User: The target is a response regulator from Paenibacillus.

Target sequence: MEAGIHREFPTMSKKINENINVALVDRDSEWCCRFAKLLETETDIHLINTSATKEEAVRASLQLDVDVVVVNATLQPSGCDGLDATKDILAKKDVPVITVASSADPEVIVEAITVGAVNFISKADM

Starting binder: MDDDEERRRRRRIYRENLRERFARELEILRELIEEYVEDEEERAYYERLVRRAEDLVERMGEGGYSPILVRLILGVFIKRAPLRIPRRLRRRRQ

A model of the two together, with the target as the first chain:
């Protein structure tokens, strides 16, 4: 082993899961499709679940190995049902939640952070 | 026309502020990885994630990328990062 470098390929650690599993909570099927296509540009980021209600979102977050949840703040036309979903998910599981919405209304942003979302992103900024 | 121009200006300022915040957050994570992640393969993985997110942040000002991808990558650190990360950095709402 004198000249040059003679190395075995290192054995990859079994502790590292390189896949990032994402759950989406939104009823806007067109936006969901665009979000899924965005993630397809990344080989290690997977959209493993899409839910349309907070009950489905909570169930999926508990049953699946989810790394990050993306939640539409307004799952109902007249309410912030997604913020309730965020609160319910975080009450049961330590998982980062990112909130999205069609507008960057300051009141919605403040409430998203208040219920525990790690950030808020306008859907226009996708 | 003035309303459209003002809306574009506000969006540009918002995006630049977001870009700066992401850049600072990634710099902090890079330092934490170097200091607290002892396993060489684990450190290499997190360094690749940070570099990937940095590349996305560099393109934010050019209008051709998604802040959501940056946030997804940062979320991995929140879920998977070693518990020894200082408490004030782990309770952030950024």

Every structure and binding outcome discussed here comes from computation rather than experiment.

Which way does predicted binding move with the binder mutations Arg52Lys/Lys79Arg?

Reply: Upward: predicted binding improves, and this mutant becomes the running best. On binder helix 2, Lys52 keeps the salt bridges to target Glu42 and Asp44 and now also packs against them. On helix 3, Arg79 leaves target Asp65, Val66 and Asp67, along with the like charge of Lys93, to pair with Asp94 and lie against Pro96 and Val118. The binder also shifts on the target, so neither mutation can be credited alone.

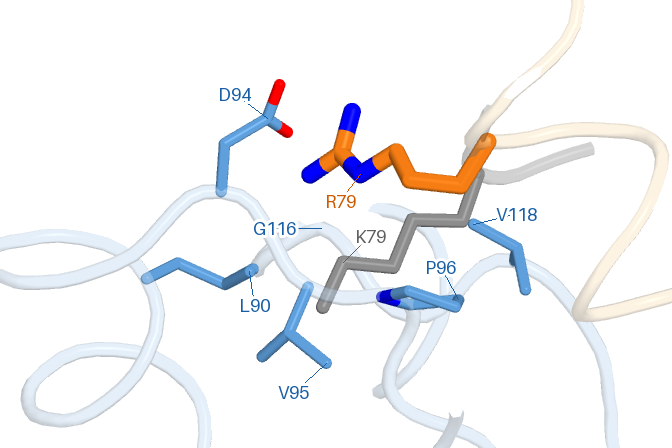
Lys79Arg near target Asp94, Pro96 and Val118, with the old binder laid onto the new pose (old side chain gray, new orange, target residues blue). Dashes in these pictures mark polar contacts in a single prediction; a bond that most other predictions lack is treated as absent in the text.

User: True or false: adding Glu5Gly/Arg71Lys is predicted to loosen binding.

Reply: False; the mutant is predicted to bind more tightly, and both mutations carry forward. Binder Arg71 hydrogen-bonds to target Asn119 and rests on Ile121, whereas Lys71 lies along Asn119 and hydrogen-bonds to the Phe120 backbone. Lysine may suit this strand better. Binder position 5, on helix 1, has no lasting contact either way, though an indirect effect is possible.

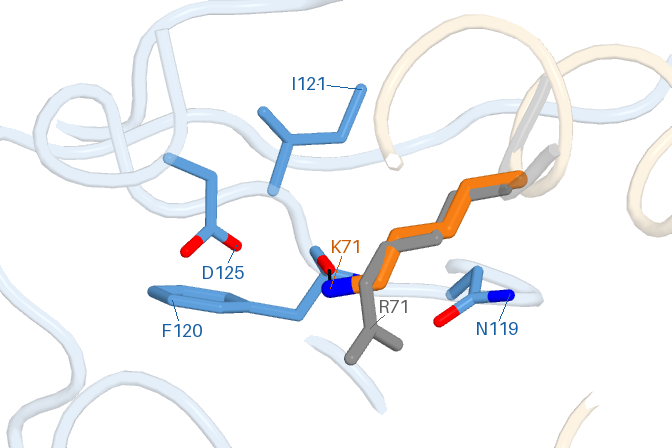
Arg71Lys beside target Asn119, Phe120, Ile121 and Asp125.

User: Is predicted binding lower or higher after Arg8Glu/Gly75Ala?

Reply: Neither; it is essentially the same, so the running best stands. Binder Gly75, on helix 3, only grazes target Pro96 and Val118, while alanine's methyl group settles against Val68, Pro96 and Ile98. That extra nonpolar contact brings no net gain in this pairing. Binder position 8 stays outside the interface.

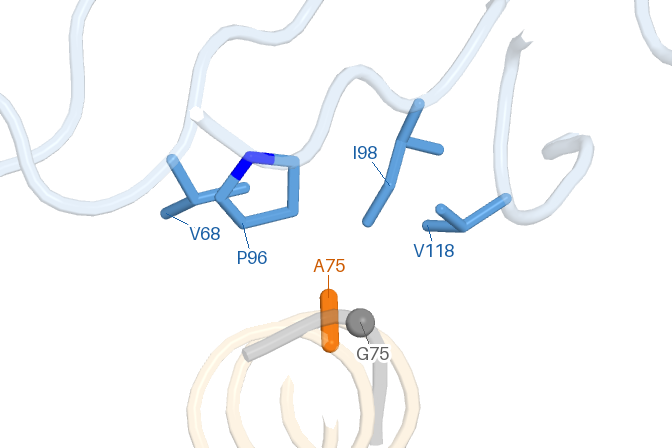
Gly75Ala among target Val68, Pro96, Ile98 and Val118.

User: For Asp3Ser/Val76Ala, what is the direction of any change?

Reply: Modelled binding improves, making this the running best. Binder Val76, on helix 3, only brushes target Ile20, Asp67 and Pro96, but Ala76 sits against Ile20. On helix 2, binder Glu42 and Tyr45 gain contact with target Ile16, and Tyr45 with Glu18 too. The smaller, helix-friendly alanine may let both helices settle, although its effect is not separated from that of Asp3Ser, outside the interface.

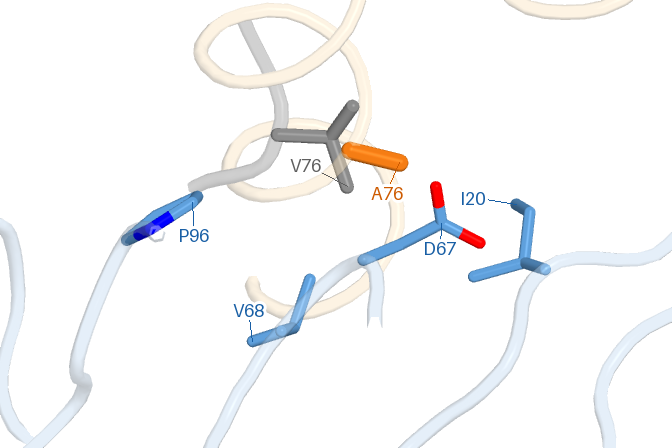
Val76Ala near target Ile20, Asp67, Val68 and Pro96.

User: True or false: Arg59Tyr/Leu72Met/Ile78Lys is expected to bind less tightly than the running best.

Reply: True, far less tightly in the prediction, and it is dropped. In the running best, binder Arg59 on helix 2 pairs with target Glu42. On helix 3, Leu72 meets target Val22, Phe35 and Leu39, and Ile78 covers target Pro96 and Val118. The mutant cannot be placed reliably, so its contacts are unknown. A charge on a nonpolar patch could be costly, but any of the three mutations may contribute.

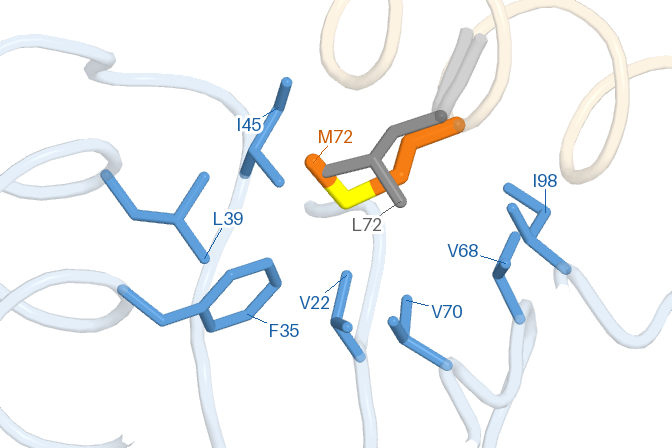
Leu72Met among target Val22, Phe35, Leu39 and their neighbors.

User: Does Arg48Ile/Ile73Met make computed binding lower or higher?

Reply: Much lower, so neither mutation is kept. On binder helix 2, Ile48 still touches target Glu18 but cannot form arginine's salt bridge. On helix 3, Met73 presses against target Ile20 and Ile45, which isoleucine hardly reaches. Binder Ser66 also loses its hydrogen bond to the target Asp125 backbone. The polar losses plausibly outweigh the added packing.

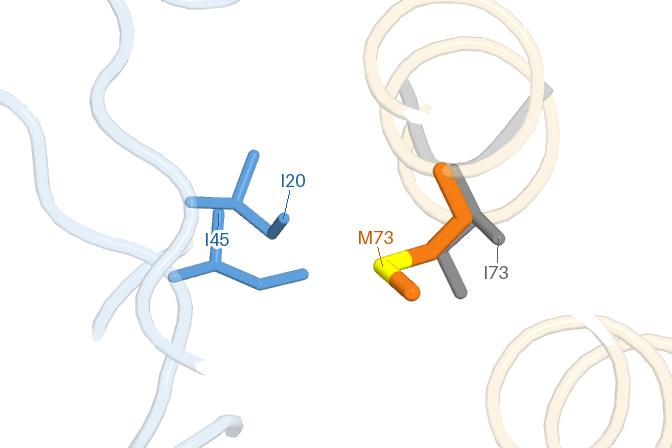
Ile73Met beside target Ile20 and Ile45.

User: Which way does binding go with Glu41Arg/Ile68Phe?

Reply: Predicted binding deteriorates sharply, and the running best stays. Binder Ile68, on helix 3, fits against target Phe35, Leu38, Ile121 and Met126. Phenylalanine also reaches Trp31 and Asp125, but the binder moves, and its helix 2 loses packing on target Ile16 and Glu18. Arg41, on that helix, gives up glutamate's faint contact with target Lys14 and Ile16. The larger ring may push the binder out of position.

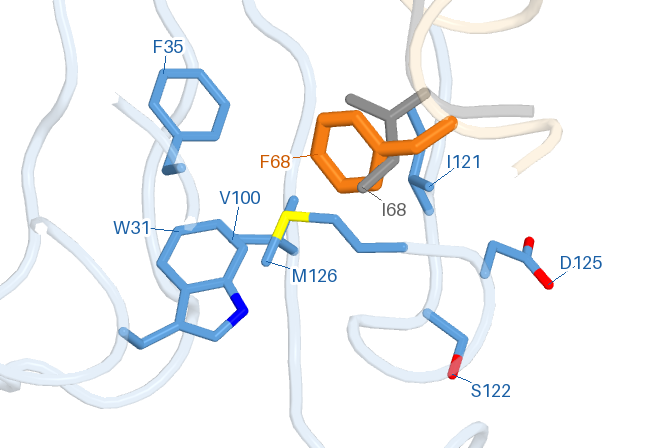
Ile68Phe among target Trp31, Phe35, Ile121, Asp125 and Met126.

User: True or false: Glu41Leu/Gly75Val weakens predicted binding.

Reply: True, by a wide margin, and the mutant is set aside. Binder Leu41 finds no steady partner. Val75 rests on target Pro96, Ile98 and Val118, where glycine makes little contact, but the pose changes: binder Lys71 loses its packing on target Asn119, and binder Leu72 comes off target Val22. A branched side chain may be too bulky where helix 3 runs so close.

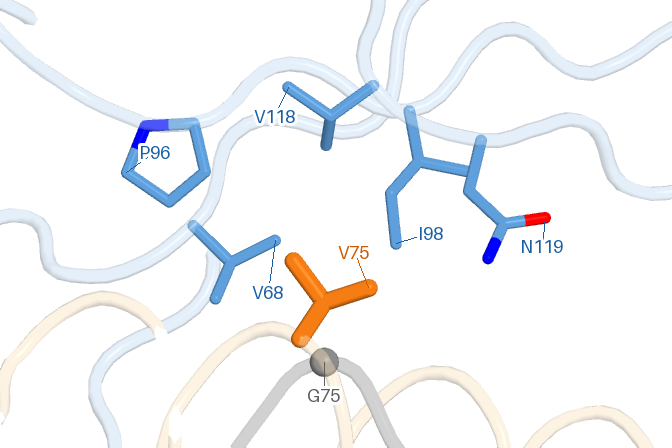
Gly75Val near target Val68, Pro96, Ile98 and Val118.

User: Is modelled binding lower or higher after Lys52Gln/Ile78Phe?

Reply: Far lower, leaving the running best unchanged. Neutral glutamine cannot reproduce the salt bridges from binder Lys52 to target Glu42 and Asp44, and phenylalanine may fit poorly where binder Ile78 meets target Pro96 and Val118. No dependable model of this complex emerges, so both explanations are inferences from the old contacts.

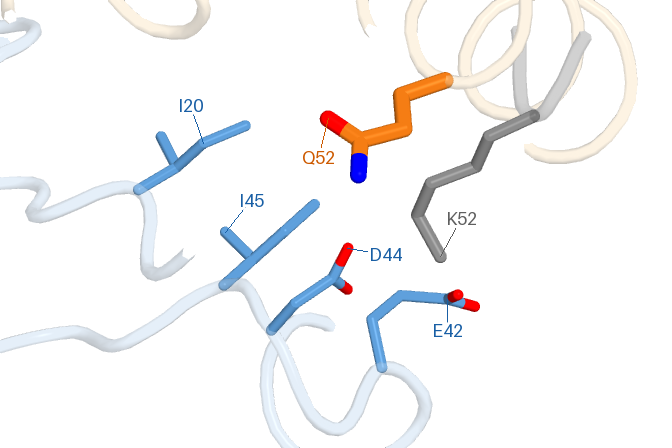
Lys52Gln, laid onto the earlier design's pose, near target Ile20, Glu42, Asp44 and Ile45.

User: In what direction, if any, does Arg48Met/Ile78Leu take binding?

Reply: Steeply downward in the prediction, so it is discarded. Binder Met48 only skims target Glu18, with the salt bridge gone. Binder Leu78 keeps target Val118 but loses Pro96. Both uncharged replacements of Arg48 occur in poor mutants, which suggests its charge matters, though neither is tested alone.

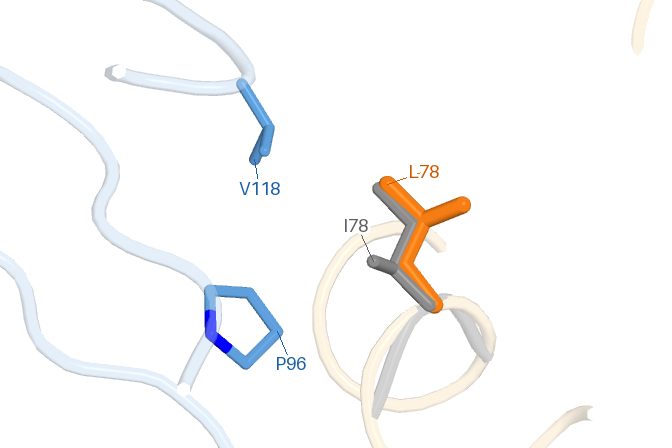
Ile78Leu beside target Pro96 and Val118.

User: True or false: Asp39Ser/Leu69Gln is predicted to bind less tightly than the running best.

Reply: True; predicted binding is much weaker, and it is not kept. Binder Asp39 lies in a loop without a stable target contact, whereas Leu69, on helix 3, nestles against target Leu38, Leu39 and Glu42. The mutant's placement is uncertain, but a polar amide facing those leucines seems the likelier cause.

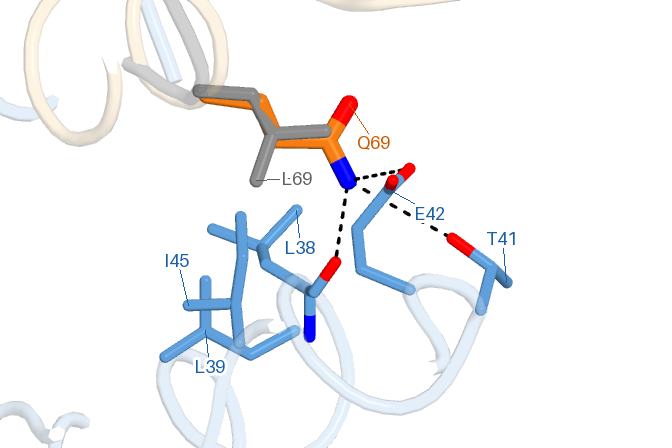
Leu69Gln near target Leu38, Leu39, Glu42 and Ile45.

User: Is computed binding lower or higher with Lys52Ile/Ser66His?

Reply: Much lower, so the running best holds. Binder Ile52 loses lysine's contacts with target Glu42, Asp44 and Ile45, salt bridges included. His66, in the loop before helix 3, retains the hydrogen bond to the target Asp125 backbone and adds contact with Leu38. The binder shifts and loses packing on target Ile16 and Glu18. As with Lys52Gln, removing the positive charge may release an anchor for helix 2.

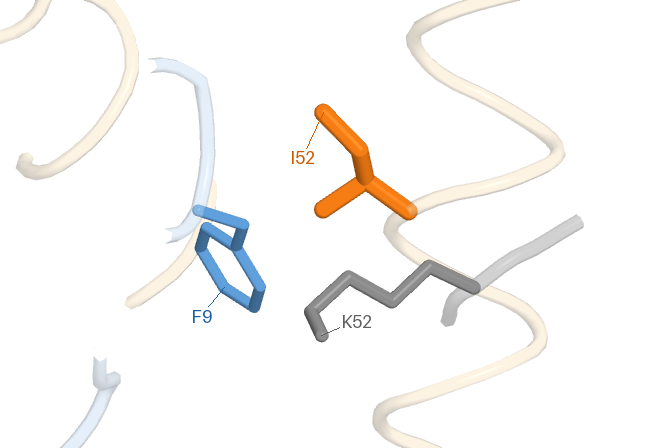
Lys52Ile with target Phe9, the old binder laid onto the new pose.

User: How does binding change, if at all, with Glu42Leu/Tyr45Asn?

Reply: It is predicted to deteriorate greatly, and both mutations are dropped. On binder helix 2, Leu42 scarcely reaches target Ile16, which glutamate packs against. Asn45 keeps Ile16 but loses tyrosine's contact with target Glu18. Binder Arg48 moves its salt bridge from target Glu18 to Asp44 and hydrogen-bonds to the Glu18 backbone. Thinner coverage of this target loop may explain the decline.

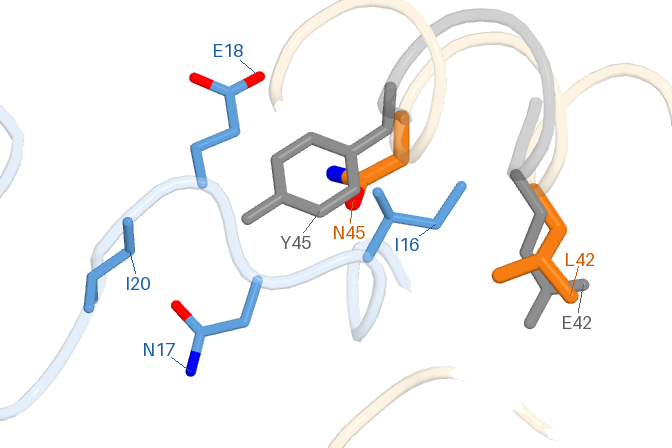
Glu42Leu/Tyr45Asn beside target Ile16, Asn17, Glu18 and Ile20.

User: True or false: Pro67Phe/Leu72Phe loosens modelled binding.

Reply: True, severely, and the running best remains. Binder Pro67 starts helix 3 against target Asp125, and binder Leu72 sits among target Val22, Phe35 and Leu39. The mutant has no trustworthy bound arrangement. A ring could crowd the leucine's site, or losing proline could alter the start of the helix.

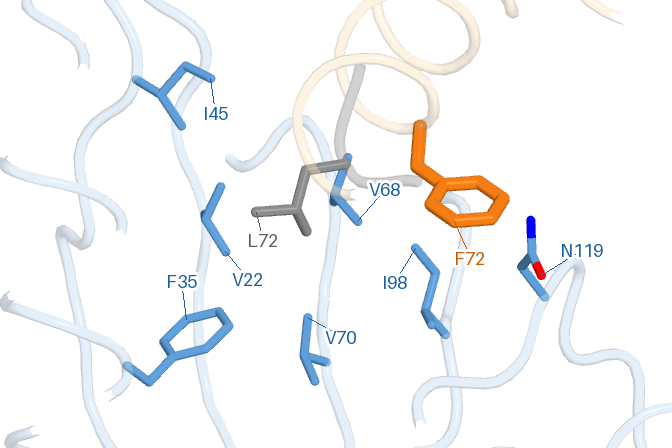
Leu72Phe, laid onto the earlier design's pose, among target Val22, Phe35, Ile45 and their neighbors.

User: Is predicted binding lower or higher after Arg15Phe/Tyr65Glu/Arg88Glu?

Reply: Higher, and all three join the running best. These binder positions, in helix 1, a loop and helix 4 respectively, have no steady target contact before or after. Elsewhere, binder Tyr14 gains packing on target Asp125 and binder Ser66 on target Leu38, while binder Arg59 loses its salt bridge to target Glu42. The contacts do not clearly explain the gain.

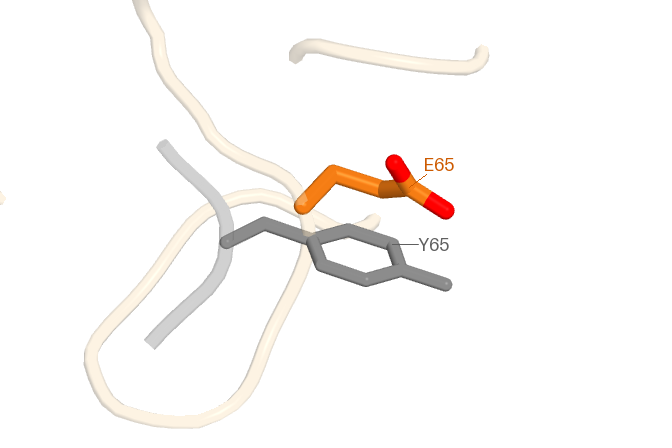
Tyr65Glu, with no target residue close enough to be drawn.

User: For Tyr14Gln/Arg87His, which way does binding move?

Reply: Downward: expected binding weakens, so the mutant is not kept. Binder Tyr14, on helix 1, both hydrogen-bonds to and leans on target Asp125, and Gln14 does neither, perhaps because it is shorter. Binder position 87, on helix 4, is off the interface in both forms, so the tyrosine is the more likely loss.

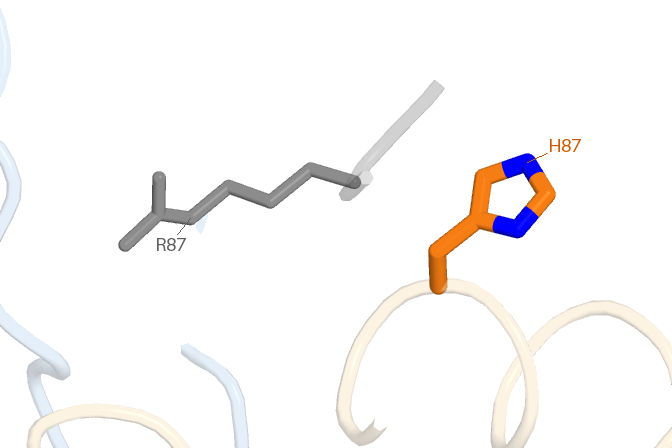
Arg87His, the old binder laid onto the new pose, with no target residue near enough to show.

User: True or false: Gly75Ala/Arg93Leu is predicted to bind less tightly than the running best.

Reply: False; predicted binding is roughly equal, and the running best stays. Binder Ala75 again turns glycine's glancing contact into packing on target Val68, Pro96 and Ile98. However, binder Leu49 comes off target Ile20 and binder Ile78 off target Pro96, which may offset it. Binder position 93, on helix 4, engages the target in neither form.

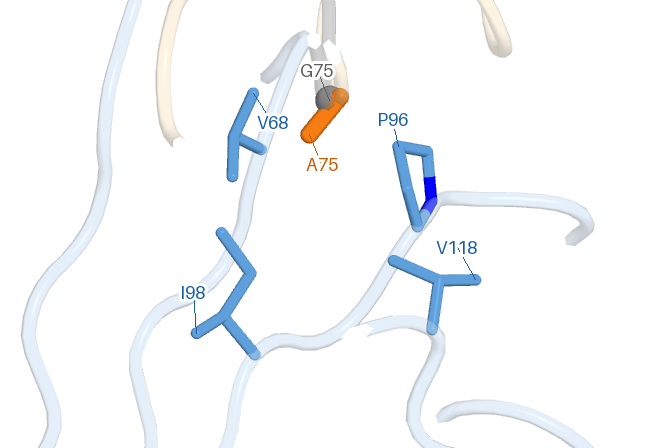
Gly75Ala against target Val68, Pro96, Ile98 and Val118.

User: Which design is best overall, and what does this target want from a binder?

Reply: The best carries Asp3Ser/Glu5Gly/Arg15Phe/Arg52Lys/Tyr65Glu/Arg71Lys/Val76Ala/Lys79Arg/Arg88Glu. It is predicted to bind far better than the start, with a confidently modelled interface.

Final binder: MDSDGERRRRRRIYFENLRERFARELEILRELIEEYVEDEEERAYYERLVRKAEDLVERMGEGGESPILVKLILGAFIRRAPLRIPRELRRRRQ

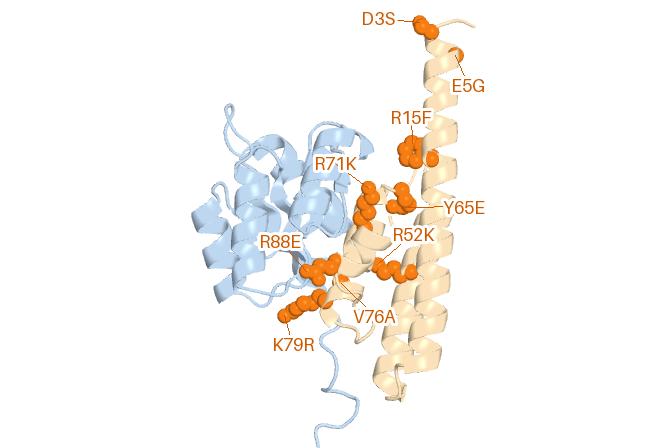
The final complex, with the target pale blue, the binder pale orange and side chains that differ from the start as orange spheres.

The predictions favor an aliphatic face on binder helix 3: Ile68, Leu69 and Leu72 on the patch around target Phe35, Leu38 and Leu39, and Ile78 on target Pro96 and Val118. Between them, small residues suit, with glycine or alanine at 75 and alanine at 76.

Positive charges line this core. Binder Arg48 pairs with target Glu18, Lys52 with target Glu42 and Asp44, and Arg80 with target Asp67, while Lys71 reaches the target Phe120 backbone. Binder Arg79 changes partners between models, ending at target Asp65 and Asp67. At the edges, tyrosines are favored at binder 14, against target Asp125, and binder 45, against target Ile16 and Glu18.

Because mutations come in groups, the cautions are inferences. The predictions disfavor removing the charge at binder 48 or 52, phenylalanine at 68, 72 or 78, polar side chains at 69 or 78, valine at 75, and shortening either edge tyrosine.